Nanobody substitutions against the exodeoxyribonuclease 7 small subunit

The target is the exodeoxyribonuclease 7 small subunit from Corynebacterium nuruki: MTEPTQQQTFRPLDDLSYEQARDELVEVVKILELGQMSLDESLRYWERGEELAAYCGRYLDGASKKVEEALARRDGEGQGREQGPEQGQA

The starting nanobody, numbered sequentially along its chain, is: QVQLVESGGGSVQPGESLRLSCQASGRIPPMDALAWYRQAPGKQRELVARILLDGNIKYGDSAWGRFTISRDNTRNTVYLQMTSLNVEDTAVYYCNGYIDDPYTPGIVNEYWGRGTQVTVSS

All structures and changes in binding described here come from prediction, not experiment.

Problem: What happens when the nanobody takes K to N at position 58 in CDR2 and V to S at position 108 in CDR3?

Solution: The calculation strongly disfavors this mutant and cannot place it reliably. In the starting design, which remains the template, K58 hydrogen-bonds to the backbone of target D14, while V108 pairs backbones with target T9 and rests against T9 and R11. Shorter reach at 58 or less nonpolar surface at 108 could be responsible.

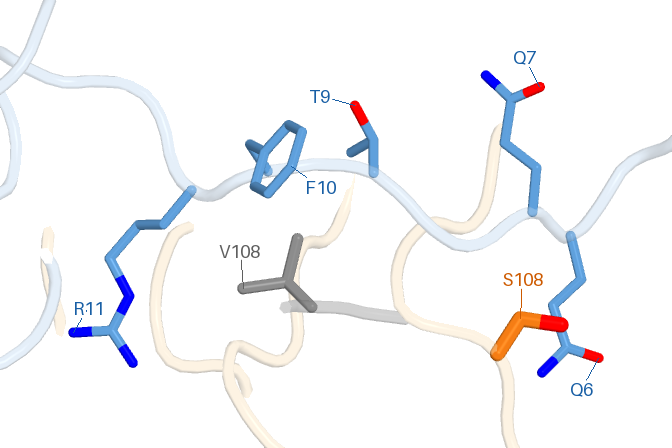
V to S at position 108, overlaid on the earlier pose, with the old side chain gray, the new one orange and target Q6, Q7, T9, F10 and R11 blue. The close-ups each come from a single predicted structure, whose polar contacts are dashed; only those that persist from model to model count as bonds in the text.

Problem: How does CDR3 respond to Y to D at position 103 and G to Y at position 106?

Solution: The pair is favored and becomes the template. Position 103 makes no lasting target contact with either residue. G106 offers only a backbone hydrogen bond to target R11, whereas Y106 lies against the target's helical E24 and E27. In CDR1, D32 also gains a salt bridge to target R11. The new packing plausibly helps, though neither substitution is tested alone.

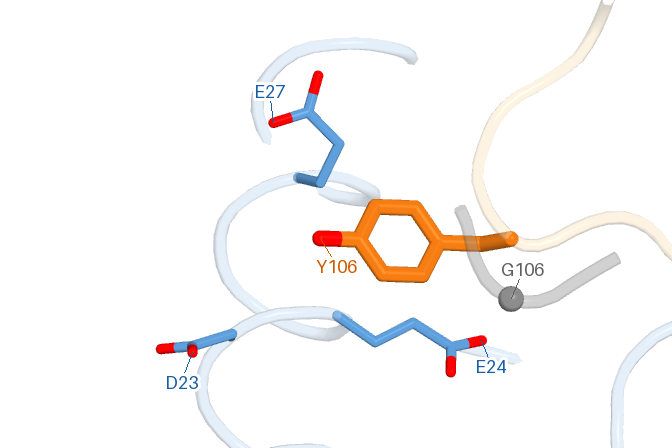
G to Y at position 106 beside target D23, E24 and E27.

Problem: What follows from Y to I at position 106 and Y to M at position 111, both in CDR3?

Solution: This mutant is heavily disfavored, and no dependable binding arrangement emerges. The template's Y106 covers target E24 and E27, and its Y111 leans on target Q6. Aliphatic side chains may replace these flat rings poorly, but their separate effects are unknown.

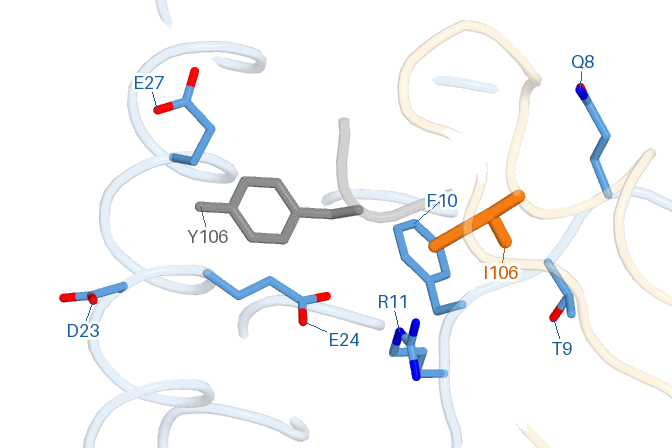
Y to I at position 106, overlaid on the earlier pose, near target F10, R11, E24 and E27.

Problem: How do L to V at position 52 in CDR2 and Y to W at position 98 in CDR3 fare?

Solution: The calculation disfavors them by a wide margin. L52 sits against target D15, which the shorter valine hardly reaches. W98 contacts target R11, P12 and D15 but lacks the tyrosine's hydrogen bonds to R11 and D15. The D32 bridge also goes, as does a backbone bond from framework W112 to target T5. Bulk seems a poor exchange for these polar links.

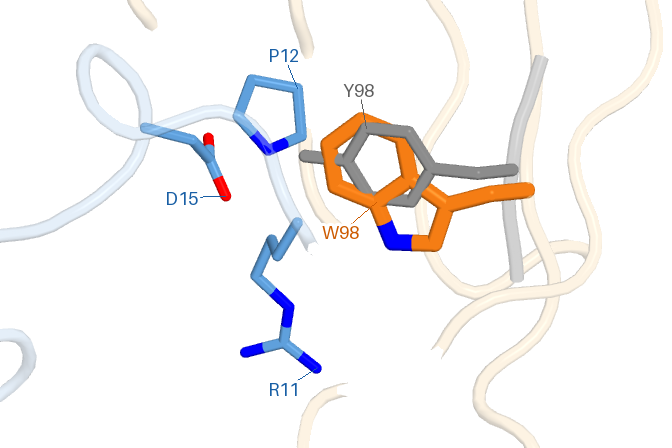
Y to W at position 98 with target R11, P12 and D15.

Problem: What is the effect of V to E at position 108 and Y to T at position 111 in CDR3?

Solution: The mutant is strongly disfavored, with its placement left uncertain. V108 and Y111 lie along the target's N-terminal strand, at T9 and Q6 respectively. Glutamate brings charge to a packing position and threonine removes a ring, so either might unsettle the pairing of the chains.

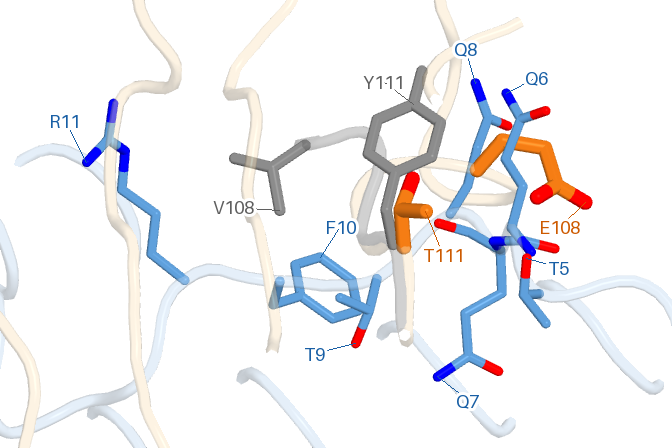
V to E at position 108 and Y to T at position 111, overlaid on the earlier pose, along target T5 to R11.

Problem: What comes of D to N at position 101 and I to W at position 107 in CDR3?

Solution: Together they are sharply disfavored. I107 nestles against target Q8 and F10, and tryptophan extends this to T9, R44 and Y45, hydrogen-bonding to Y45. However, N101 drops the aspartate's hydrogen bond to target Q8, and the D32 bridge disappears. Broader contact at one position does not ensure a better design.

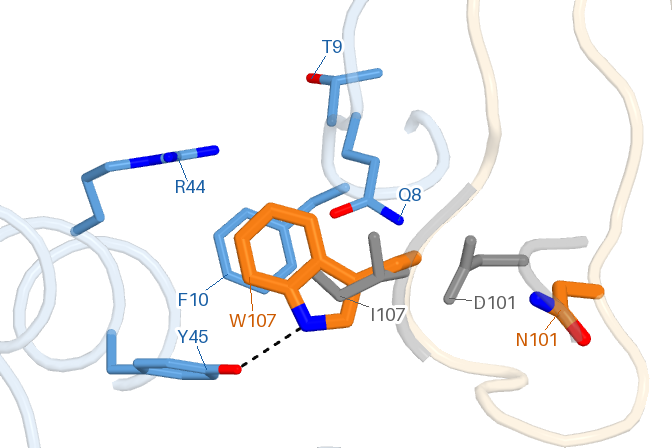
I to W at position 107 and D to N at position 101 with target Q8, F10, R44 and Y45.

Problem: How does the calculation treat I to V at position 28 in CDR1 with Y to F at position 106?

Solution: It neither favors nor disfavors them, so the template stays. Neither residue at 28 engages the target consistently. F106 keeps the contact with target E24 and E27 and adds F10 and I31, while the nanobody's R50 stops packing against target D15. The tyrosine hydroxyl appears dispensable.

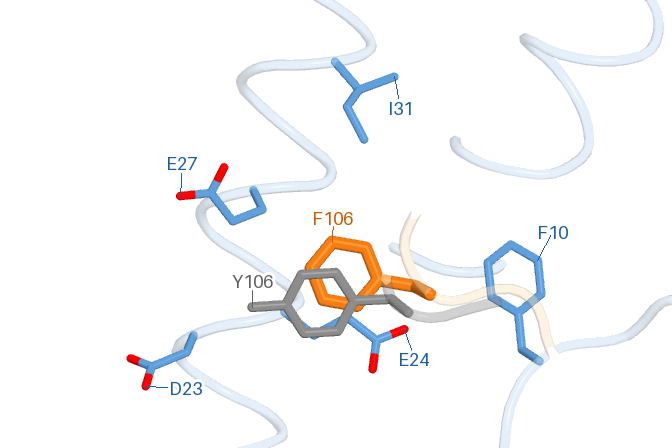
Y to F at position 106 with target F10, E24, E27 and I31.

Problem: What do Y to G at position 106 and E to L at position 110 do in CDR3?

Solution: The calculation disfavors this mutant. Glycine recovers its backbone bond to target R11 but leaves E24 and E27 uncovered. L110 keeps the backbone pairing with target Q7 and packs against Q7 and T9, yet cannot make the glutamate's side-chain hydrogen bond to Q7. Although N109 now meets target Q6, the D32 bridge and W112 backbone bond are lost.

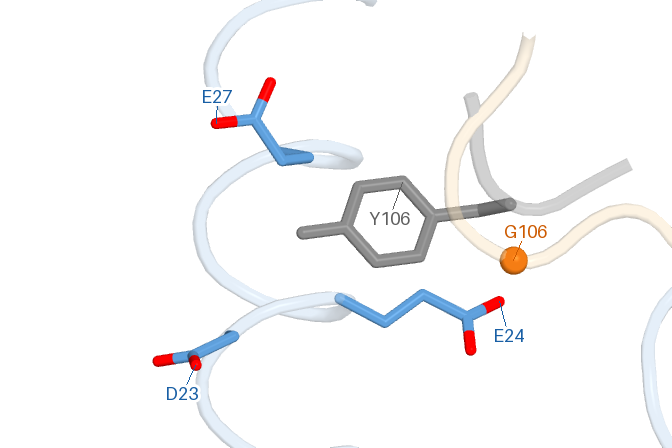
Y to G at position 106 beside target D23, E24 and E27.

Problem: What results from D to F at position 32 in CDR1 and N to H at position 109 in CDR3?

Solution: The combination is disfavored. F32 merely rests on target R11, where aspartate forms a salt bridge, and H109 touches target Q8 without the asparagine's hydrogen bond. V108 gains contact with target F10, but Y98 loses its bond to target D15 and its packing on R11, and R50 leaves target P12. Trading polar partners for rings probably costs more than it returns.

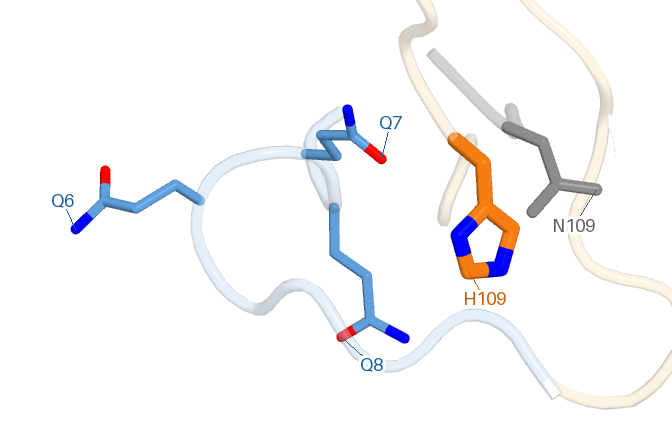
N to H at position 109 with target Q6, Q7 and Q8.

Problem: How does CDR3 fare with D to N at position 100 and Y to W at position 106?

Solution: This pair is disfavored by the calculation. W106 adds target F10, I31 and Y45 to the tyrosine's contacts and hydrogen-bonds to Y45 and the R11 backbone. Neutral N100, however, only grazes target R11, and both the D100 and D32 salt bridges to it vanish. That loss may outweigh the extra packing, so tryptophan itself is not ruled out.

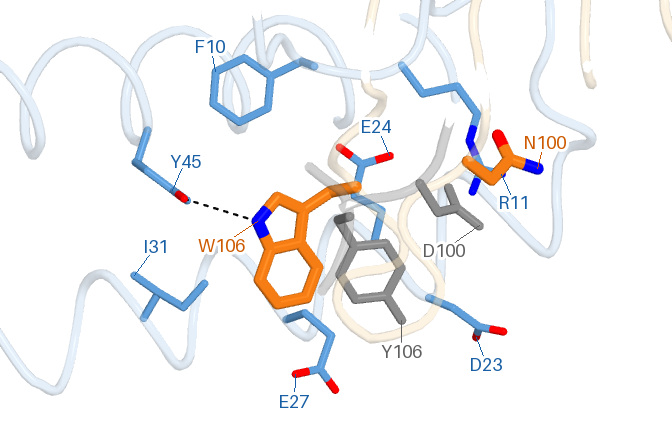
Y to W at position 106 and D to N at position 100 with target F10, R11, E27, I31 and Y45.

Problem: What happens with Y to S at position 106 and I to V at position 107, neighbors in CDR3?

Solution: They are strongly disfavored, and the model finds no convincing complex. In the template, Y106 reaches target E24 and E27 while I107 meets target Q8 and F10. Shrinking both probably leaves too little surface to hold the loop against the target.

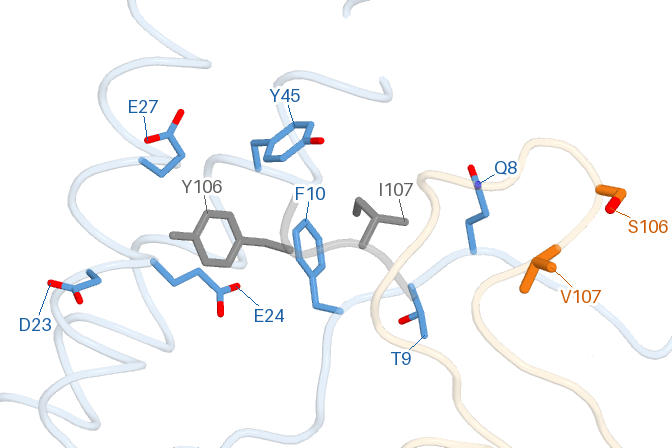
Y to S at position 106 and I to V at position 107, overlaid on the earlier pose, near target Q8, F10, E24 and E27.

Problem: What about P to V at position 29 in CDR1 and I to E at position 99 in CDR3?

Solution: The calculation heavily disfavors this mutant and leaves its position unresolved. Neither original residue holds a regular target contact, so the interface does not explain the result. Removing a rigid proline or charging a hydrophobic position might disturb the nanobody's own loops.

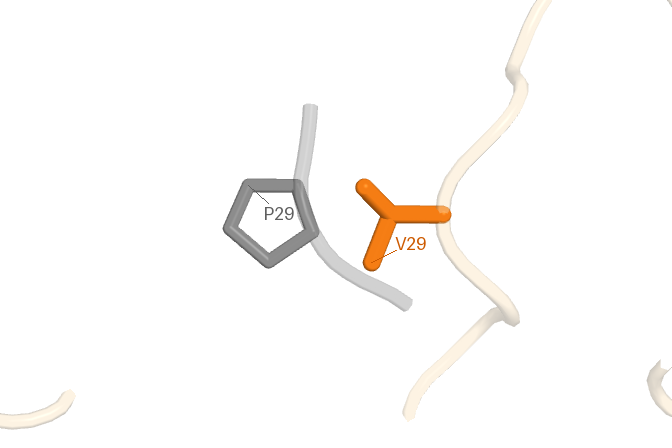
P to V at position 29, with no target residue close enough to draw.

Problem: How do L to F at position 52 in CDR2 and Y to D at position 98 in CDR3 compare with the template?

Solution: They are disfavored. F52 rests on target D15 as leucine does. D98 forms a salt bridge with target R11 but gives up the tyrosine's packing on R11 and P12 and its bond to D15, and R50 also leaves target P12. New contacts from K58 to target D15 and from P105 to target I31 and Y45 apparently do not compensate.

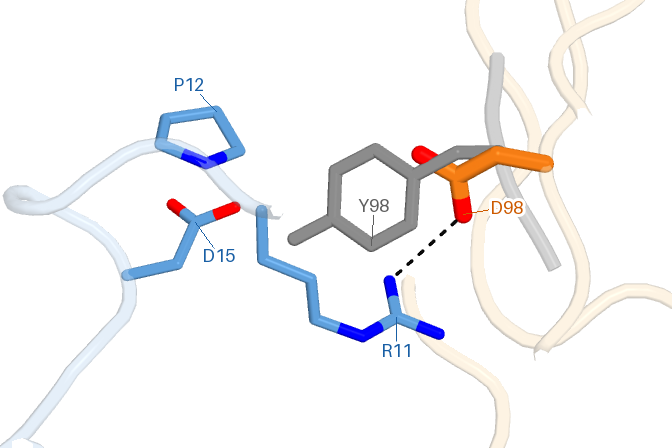
Y to D at position 98 with target R11, P12 and D15.

Problem: What is the outcome of P to I at position 30 in CDR1 with Y to G at position 106?

Solution: The calculation disfavors the pair. Position 30 has no persistent target contact before or after. Glycine again exchanges packing on target E24 and E27 for a backbone bond to R11, and the D32 bridge and W112 backbone bond again disappear. This repeated pattern suggests that a substantial side chain at 106 supports contacts elsewhere.

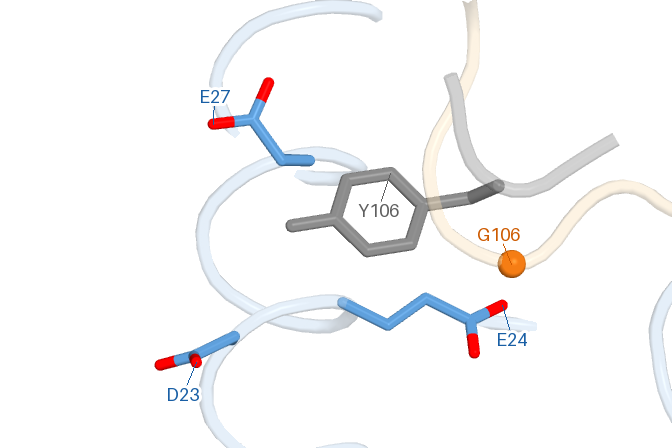
Y to G at position 106 near target D23, E24 and E27.

Problem: What do I to V at position 28 in CDR1 and Y to R at position 106 produce?

Solution: This mutant is favored by the calculation, and both substitutions enter the template. V28 still has no stable target contact. R106 retains the packing on target E24 and E27, adds F10 and forms a salt bridge with E27. Y98 also settles against target D15, while P105 meets target I31 and bonds to Y45 through its backbone. Since V28 with F106 makes little difference, arginine earns the credit, probably by combining reach with a charge that suits this acidic helix.

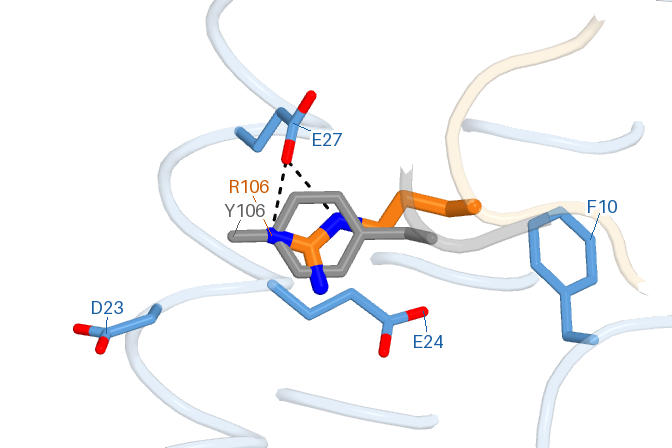
Y to R at position 106 with target F10, D23, E24 and E27.

Problem: How does this template take D to N at position 101 and N to Y at position 109 in CDR3?

Solution: The mutant is strongly disfavored. N101 keeps the hydrogen bond to target Q8 here, but Y109 replaces the asparagine's bond to Q8 with packing on Q6 and Q8. L52 loses touch with target D15, and V108 with target R11. Both mutants carrying N101 fare badly, so the aspartate's charge may matter, though it is never removed alone.

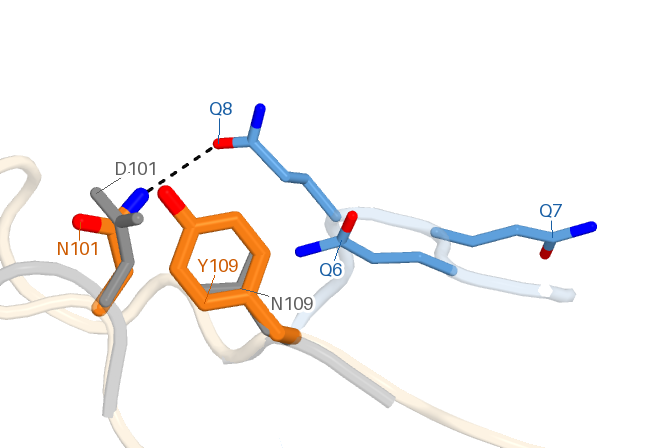
N to Y at position 109 and D to N at position 101 with target Q6, Q7 and Q8.

Problem: What follows from D to Q at position 32 in CDR1 and T to V at position 104 in CDR3?

Solution: The calculation sharply disfavors them, and the nanobody shifts on the target. Neutral Q32 loses the salt bridge to target R11, V104 loses the threonine's marginal contact with target Y45, and Y98 no longer packs against target D15. As with phenylalanine at 32, the missing negative charge is a plausible cause.

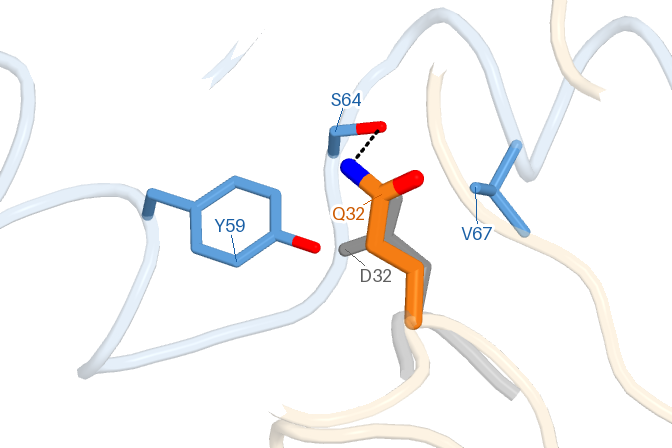
D to Q at position 32, with the old nanobody overlaid on the new pose, near target Y59, S64 and V67.

Problem: What is the effect of R to K at position 50 in CDR2 and T to A at position 104 in CDR3?

Solution: The calculation favors this pair, which is carried forward. K50 preserves the arginine's packing and salt bridge with target D15 but releases P12. A104, like threonine, only brushes target Y45. K58 gains a salt bridge to target D15, D32 packs against target R11 and I107 reaches target Y45, while N109 loses its bond to target Q8. Smaller side chains may let the loops settle, but neither substitution can be credited alone.

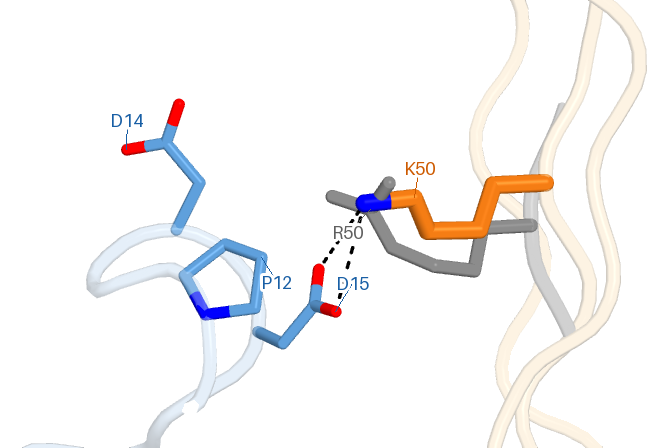
R to K at position 50 with target P12, D14 and D15.

That mutant is the best design overall. It differs from the start at V28, K50, D103, A104 and R106 and is strongly favored over it, with moderate confidence in the predicted interface.

Its sequence is: QVQLVESGGGSVQPGESLRLSCQASGRVPPMDALAWYRQAPGKQRELVAKILLDGNIKYGDSAWGRFTISRDNTRNTVYLQMTSLNVEDTAVYYCNGYIDDPDAPRIVNEYWGRGTQVTVSS

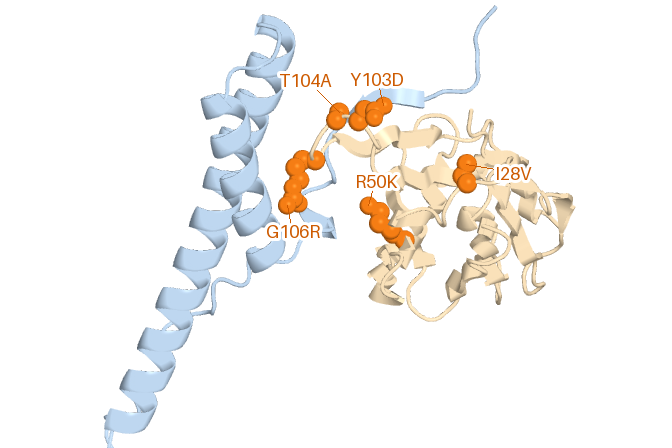
The final complex, with the target pale blue, the nanobody pale orange and side chains that differ from the start as orange spheres.

Against this target, the predictions favor a CDR3 that pairs backbones with the N-terminal segment, through V108, E110 and the adjoining W112 to target T9, Q7 and T5. Along it they favor hydrophobic I107 and V108, aromatic Y111, and polar D101 and E110 for the target's glutamines. They also favor complementary charges: D32 and D100 for target R11, K50 and K58 for target D15, and a long, positive R106 for target E27. Y98 supplies both a ring for target R11 and P12 and a hydroxyl for D15, with L52 packing alongside.

With the caution that every mutant pairs two substitutions, the predictions argue against neutralizing the nanobody's aspartates at 32, 100 and 101, shrinking positions 106 to 108 or 111, replacing Y98, and trading hydrogen bonds or salt bridges for bulk. Even P29 and I99, which do not hold the target directly, appear best left in place.